Editing a nanobody against a DUF402 protein

The nanobody covered an exposed strand edge, a neighboring loop and a mixed aromatic and acidic patch on a DUF402 domain-containing protein from Gemmatimonadota. All structures and outcomes here were computer predictions, with nothing measured in a laboratory.

Target: MPQVEVRYRRPPDRLDVFVQDLVVDRSDIKVTLHDPSTVGTTVKVGDRVIFEPDAPIVWFVFPGGWYDVGRFHLEDGTFTGYYVNLIAPPLLEARTWTMVDLCLDLWIDRDGRFRVLDQDEFDEAVDRHWIDPATARRARRELDRLVSELRAGKFPPDWMVEFDLERARGLRARDDLASGSDW

Starting nanobody: QVQLVESGGGLVQAGDSLRLSCAASGRTFGTDALAWFRQAPGKEREFVAAIDRKGRNMYYADSVRGRFTISKDNAKNTVNLRMNSLKSEDTAIYYCAAARLTAPRPFRYDPEPQYWGQGTQVTVSS

Folding the sequences together gives this model.
């Protein structure tokens, strides 16, 4: 199974690198499986646990897009929701992908309720000039568009909801990159 | 008992490369990463790089982005720091650490060292 090195720049001072399995490789969408994620801590939004140590994540990455989407789970594979990262359009070279985190995130729970995360982090990044003004304006517009689609019941789209953990694991097990494109 | 033994330090010229190694032995409860920190004279110890137990997630201070690479040899239970394009400001004692990865915000991982090696000196002359 092809692996990709996802290089995630976090302004101002960090670079995180995640090795993930590539399960869909199309011109309009890439999907990876981070399983086990090898994250050693519990993650919460509010007081709800949304992710447990080593839990699997299915990532949806959009060439030319201004966000990625993680399908989140507990350690046992129980689905908890979608985590959306606002990013500059990713550089998607063959086995090395570069993403620049724009410090603005969205959580969508199982019931379709959502909340914007890290607004204070975004405001600081803009104020400190870690993100240029044009990029910040674009990130805000993309978030507003996503929120509008969420309120209209159009996000996440049905194909993304249907691409679950079992499907991602099945593609990895078959070592069958091309067949995951039929949605 | 945890033992972390660094090697590979030395005196080099600016622009040179150097490889540090850390051999880890013993049991570490509550840790899920091996890390490098460094301490320059008169400065506080600062994070450089970390790698998780499986060798699949790597975390870097941006100051070393593109110049330093952390890797893990699971068969030897060693972690390596390959340092390219060394600068005088890289002069420091480099410490290996066993750390817990915490996430104070989702996907914002901070290594929290629980156990330290004794350190190895890296000196970069101009």
């Amino acid at each position: 199974m092809p692996q990709v090195e996802v290089r995630y720049r976090r302004p101002p001072d960090r670079l995180d690198v995640f090795v993930q399995d590539l399960v869909v490789d199309r011109s309009d969408i890439k999907v990876t499986l981070h399983d086990p994620s090898t994250v050693g801590t519990t993650v919460k939004v509010g007081d709800r646990v949304i992710f447990e140590p080593d839990a699997p994540i299915v990532w949806f990455v959009f060439p030319g897009g201004w966000y990625d989407v993680g399908r989140f789970h507990l350690e046992d594979g129980t689905f908890t929701g979608y985590y959306v990262n606002l990013i500059a359009p990713p550089l998607l070279e063959a086995r090395t992908w570069t993403m620049v985190d724009l410090c603005l995130d969205l959580w969508i729970d199982r019931d379709g309720r959502f909340r914007v995360l890290d607004q204070d982090e975004f405001d600081e990044a803009v104020d400190r000039h870690w993100i240029d003004p044009a990029t910040a304006r674009r990130a805000r517009r993309e978030l507003d568009r996503l929120v509008s689609e969420l309120r209209a019941g159009k996000f996440p789209p049905d194909w993304m909801v249907e691409f679950d953990l079992e499907r991602a694991r099945g593609l990895r097990a078959r070592d069958d990159l091309a067949s995951g494109s039929d949605w | 008992q945890v033992q972390l033994v660094e090697s590979g330090g030395g005196l080099v010229q600016a622009g040179d490369s150097l490889r540090l190694s850390c051999a880890a032995s013993g049991r570490t409860f509550g840790t899920d990463a091996l890390a490098w920190f460094r301490q320059a004279p008169g400065k506080e110890r600062e994070f450089v790089a970390a790698i998780d137990r499986k060798g699949r997630n790597m975390y870097y201070a941006d100051s070393v982005r593109g110049r330093f690479t952390i890797s893990k040899d699971n068969a030897k239970n060693t972690v390596n720091l390959r340092m390219n394009s060394l600068k005088s400001e890289d002069t420091a004692i480099y410490y290996c650490a066993a750390a817990r990865l915490t996430a104070p915000r989702p996907f914002r991982y901070d290594p929290e060292p629980q156990y330290w090696g004794q350190g190895t000196q890296v000196t970069v002359s101009s």

Residues are numbered sequentially along each chain, without an antibody numbering scheme. The binder's CDR2 and adjacent framework paired backbone to backbone with target Asp13, Leu15, Val17 and Val19, while CDR3 reached the mixed patch. Each trial was compared with the working design, the best so far, initially the starting nanobody.

Trial 1, D32E+R105G, gave a far poorer predicted binder, with no reliable pose. Binder Asp32 in CDR1 had made no lasting contact, but Arg105 in CDR3 had formed salt bridges with target Asp118 and Glu121. Glycine cannot supply that charge, making it the likelier cause.

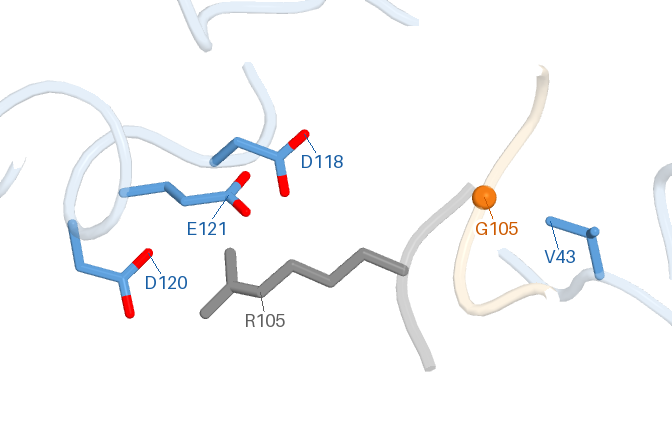
R105G near target Asp118, Asp120 and Glu121, with the old side chain gray, the new orange and target residues blue. Dashes in these pictures mark polar contacts in a single prediction; only those that persist from model to model count as bonds in the text.

In trial 2, N57V+A103K, predicted affinity fell sharply. Binder Asn57 in CDR2 had hydrogen-bonded to target His34, Ser37 and Thr38, whereas valine only rested against Thr41. Replacing a barely engaged CDR3 alanine, Lys103 reached target Asp105, Asp118 and Glu121. However, the binder shifted and lost its backbone pairing with target Val19, so the new salt bridges apparently could not compensate.

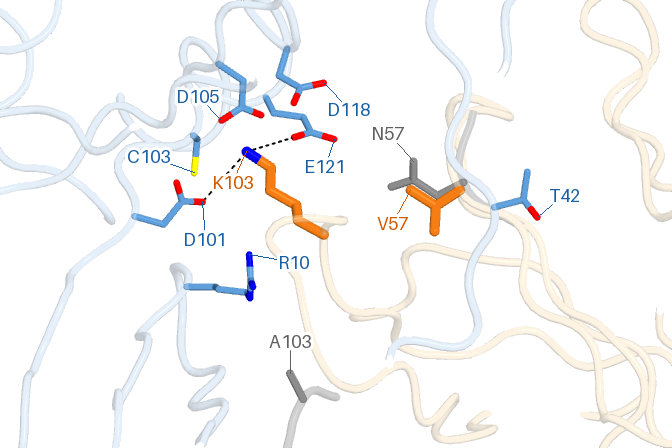
N57V+A103K with target Asp105, Asp118 and Glu121, the old binder overlaid on the new pose.

Trial 3, L101Y+R108Y, had a strongly negative predicted effect and left the pose uncertain. In CDR3, Leu101 had only grazed target Gly40 and Thr41, while Arg108 had paired with target Asp101, Asp105 and Glu121. Neutral tyrosine probably suited that acidic cluster poorly.

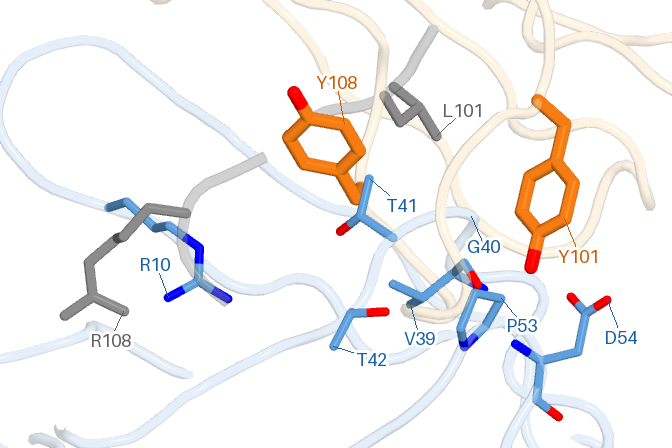
L101Y+R108Y on the earlier pose, with target Arg10, Gly40 and Thr41.

With F29S+P106I in trial 4, predicted affinity rose, and this became the working design. Binder position 29 made no lasting contact before or after. Ile106 in CDR3 lay against target Val43 and Tyr83, as proline had, and may have fitted this hydrophobic spot better. Binder Arg108 moved away from target Arg10 and Asp101 and hydrogen-bonded to the Pro11 backbone. Neither edit could be credited alone.

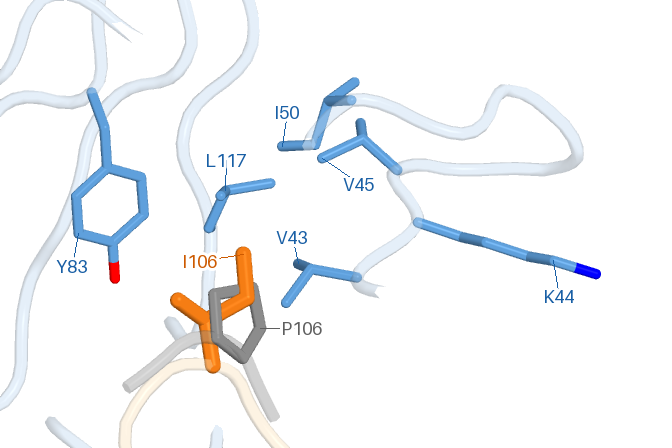
P106I with target Val43, Val45 and Tyr83.

Trial 5, I106L+R108T, produced a much poorer predicted binder. Leucine kept isoleucine's contacts and added target Phe72, but threonine merely brushed target Arg10. Losing arginine's bonds to target Glu121 and the Pro11 backbone seemed the greater cost.

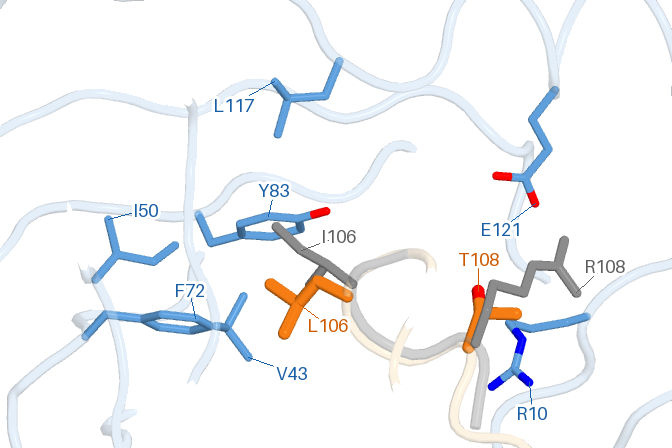
I106L+R108T with target Arg10, Phe72, Tyr83 and Glu121.

The predicted effect of D52G+N57R in trial 6 was strongly negative, and no dependable pose emerged. Both original CDR2 residues had hydrogen-bonded to target Thr38. Glycine lacks a side chain, and arginine was probably too long to reproduce asparagine's compact network.

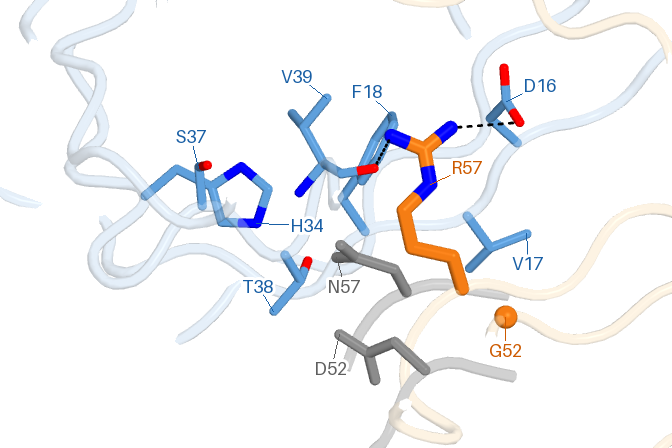
D52G+N57R with target His34, Ser37 and Thr38.

For trial 7, D32Q+M58W, predicted affinity fell steeply, leaving the placement unresolved. Binder Asp32 had scarcely reached target Gly40, but Met58 in CDR2 had met target Val17 through both backbone and side chain. Bulky tryptophan may have disturbed that strand pairing.

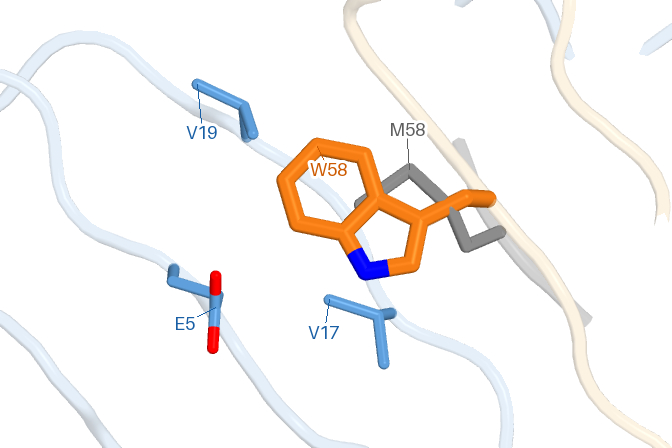
M58W with target Val17 and Val19.

Trial 8 combined D52S+L101N and was a far poorer predicted binder, without a settled pose. Serine may have been too short to keep Asp52's hydrogen bond to target Thr38, while asparagine put a polar group where leucine had skimmed target Val39 to Thr41.

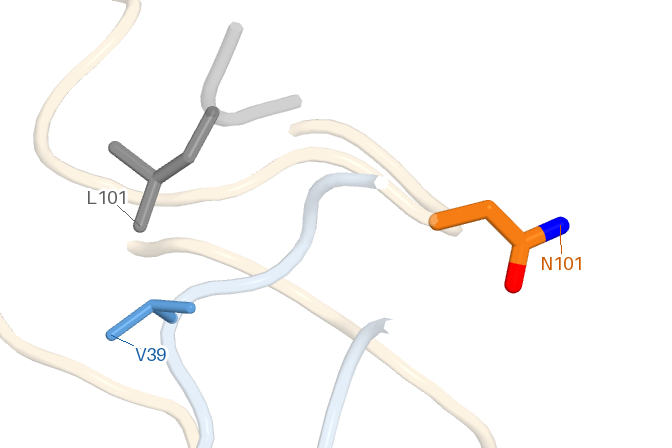
L101N on the earlier pose, beside target Val39.

D52E+R108I, in trial 9, also had a large negative predicted effect and no credible pose. Glutamate kept the charge of binder Asp52 but lengthened the side chain that had met target Thr38. Isoleucine could not replace Arg108's salt bridge to target Glu121.

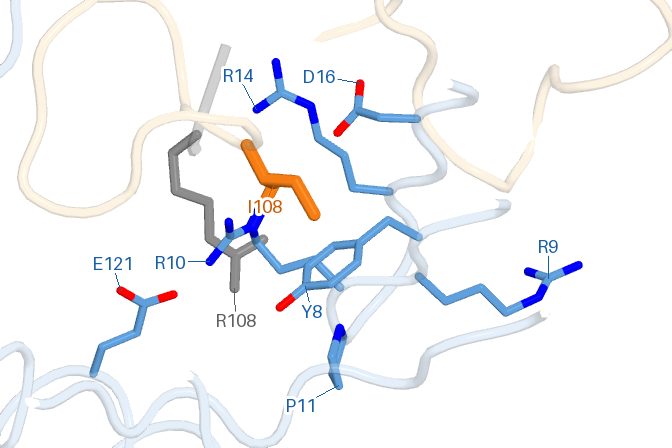
R108I with target Arg10, Pro11 and Glu121.

Predicted affinity for Y59L+R108L in trial 10 fell far, and the pose was indeterminate. The edits removed a CDR2 ring that had lain against target Asp16 and Phe18, along with the charge facing target Glu121. Either loss could have mattered.

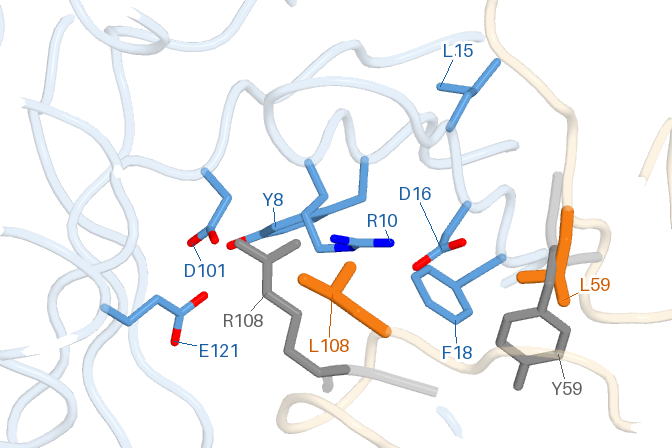
Y59L+R108L with target Asp16, Phe18 and Glu121.

Trial 11, L101Y+R108I, yielded a much poorer predicted binder that could not be placed reliably. Tyrosine added bulk beside the target's Val39 loop, and isoleucine again offered no charge to target Glu121, a plausible weakness shared with trial 9.

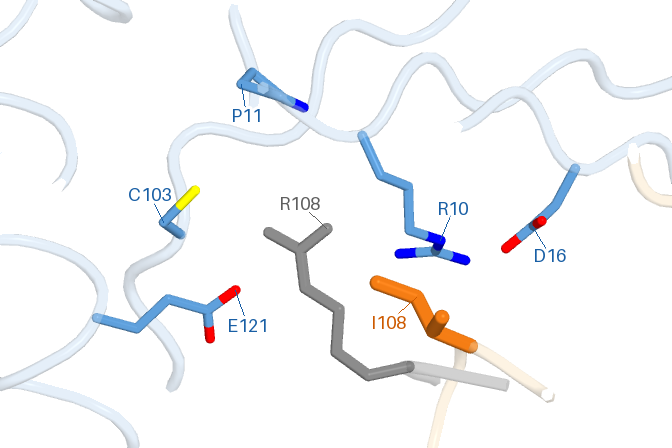
R108I on the earlier pose, with target Arg10, Pro11 and Glu121.

In trial 12, R56I+L101D, the predicted effect was strongly negative, with the pose in doubt. Binder Arg56 in CDR2 had held the backbone of target Val19, with hydrogen bonding that isoleucine could at best partly preserve. Aspartate at binder position 101 also brought negative charge toward an already acidic target.

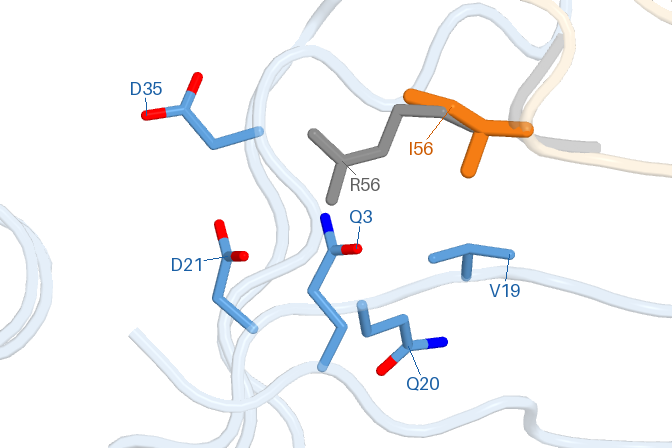
R56I on the earlier pose, with target Val19 and Asp21.

Trial 13, K54S+F107M, gave a better predicted binder and was carried forward as the working design. In CDR2, lysine had leaned on target Pro36 and Thr38, whereas serine hydrogen-bonded to Thr38. In CDR3, methionine kept phenylalanine's backbone bond to target Arg10 and its contacts with Trp59, Phe72 and Tyr83. Binder Arg108 regained target Asp101. The added hydrogen bond, methionine's flexibility or both may have helped.

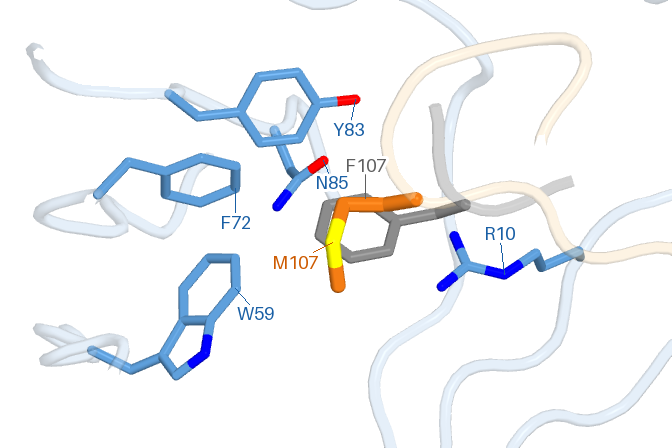
F107M with target Trp59, Phe72 and Tyr83.

With R56H+M107Y in trial 14, predicted affinity fell heavily and no clear pose remained. Binder Arg56 had by then also formed a salt bridge with target Asp21, which the shorter, mostly neutral histidine was unlikely to keep. Tyrosine's rigid ring and hydroxyl may have crowded the aromatic pocket methionine had occupied.

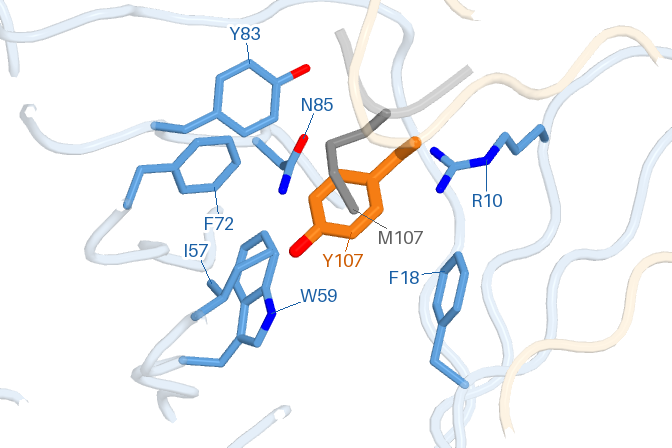
M107Y on the earlier pose, with target Trp59, Phe72 and Tyr83.

N57M+L101N made trial 15 a far poorer predicted binder. Met57 touched target Phe18 and Thr38 but lacked asparagine's hydrogen bonds, and Asn101 lost leucine's faint contact. The binder shifted, separating its Ser54 from target Thr38 and its Arg105 from target Asp118. As in trial 2, the polar network at position 57 seemed to help hold the pose.

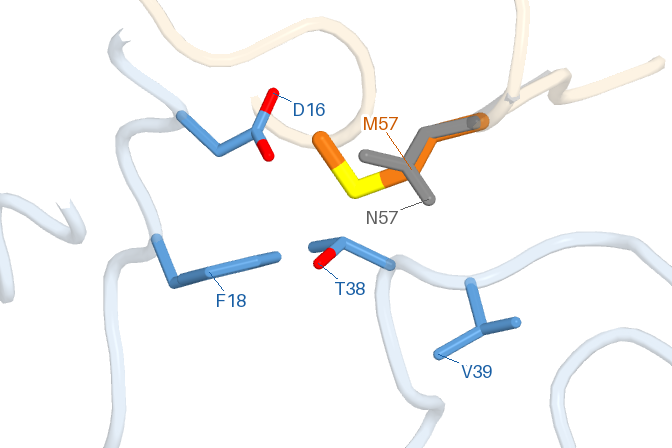
N57M with target Phe18 and Thr38, the old binder overlaid on the new pose.

Trial 16, R53F+R108Y, had a negative predicted effect. Binder Arg53 in CDR2 had formed a salt bridge with target Asp54, while phenylalanine found no lasting partner. Tyr108 rested against target Arg10 and Arg14 in place of arginine's bonds to the acidic cluster. Binder Arg105 picked up target Glu121, perhaps softening the loss.

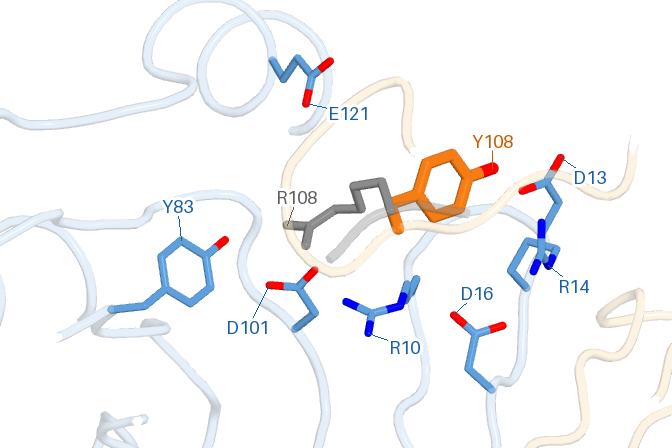
R108Y with target Arg10, Arg14, Asp101 and Glu121.

After D32E+D110R in trial 17, predicted affinity was about unchanged, and the working design stayed. Glu32 touched target Gly40 more fully than aspartate had, while Arg110 in CDR3 gave up the salt bridge to target Arg14. Either both changes mattered little or they offset each other.

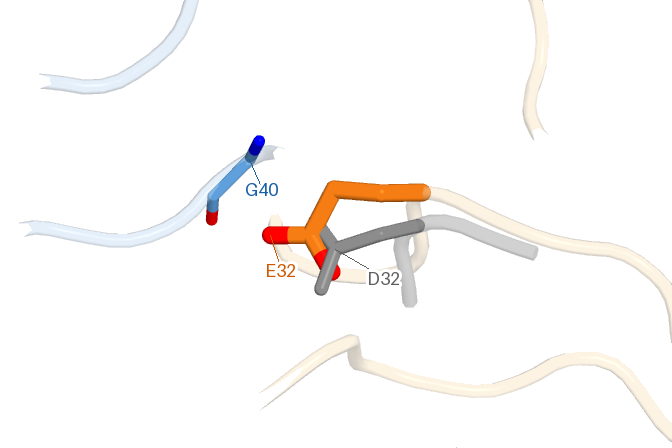
D32E beside target Gly40.

Trial 18, R105N+R108Y, was a much poorer predicted binder, lacking a trustworthy pose. Arg105 had paired with target Asp118 and Asp120, and Arg108 with target Asp101, Asp105 and Glu121. Removing both charges probably left that patch without a complementary partner.

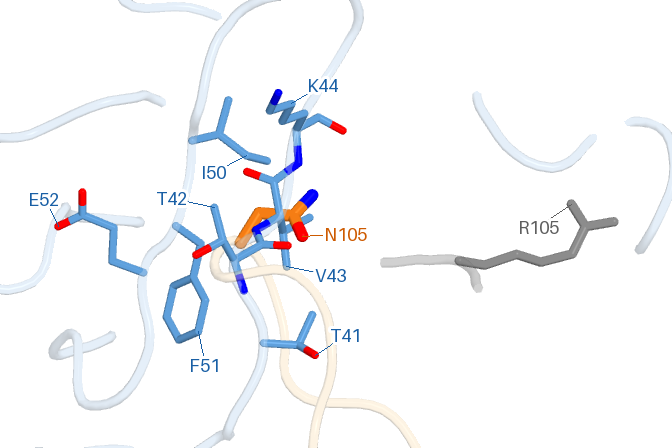
R105N on the earlier pose, with target Thr41, Val43 and Lys44.

The best design was that of trial 13, carrying F29S+K54S+P106I+F107M. It was a far better predicted binder than the start, with a confidently modelled interface.

Final nanobody: QVQLVESGGGLVQAGDSLRLSCAASGRTSGTDALAWFRQAPGKEREFVAAIDRSGRNMYYADSVRGRFTISKDNAKNTVNLRMNSLKSEDTAIYYCAAARLTAPRIMRYDPEPQYWGQGTQVTVSS

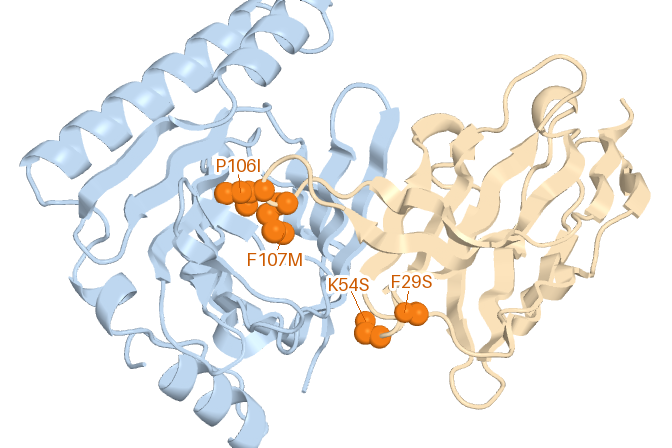
The final complex, with the target pale blue, the binder pale orange and side chains changed from the start as orange spheres.

For this target, the predictions favor a binder that preserves backbone pairing through Arg56, Met58, Tyr60 and Asp62, with Tyr59 lying over target Asp16 and Phe18. They favor compact hydrogen-bonding side chains around target Thr38, supplied by Asp52, Ser54 and Asn57. In CDR3, they favor nonpolar Ile106 and Met107 against the target's aromatic pocket, flanked by Arg105 and Arg108 facing its acidic residues.

The predictions disfavor neutral replacements for those two arginines, hydrophobic or long side chains at binder position 57, and added bulk at 58 or 107. Every variant altering binder Asp52 or Leu101 also fared worse, though Leu101's sparse contacts did not explain why. Because edits always came in pairs, these preferences for individual positions remain inferences.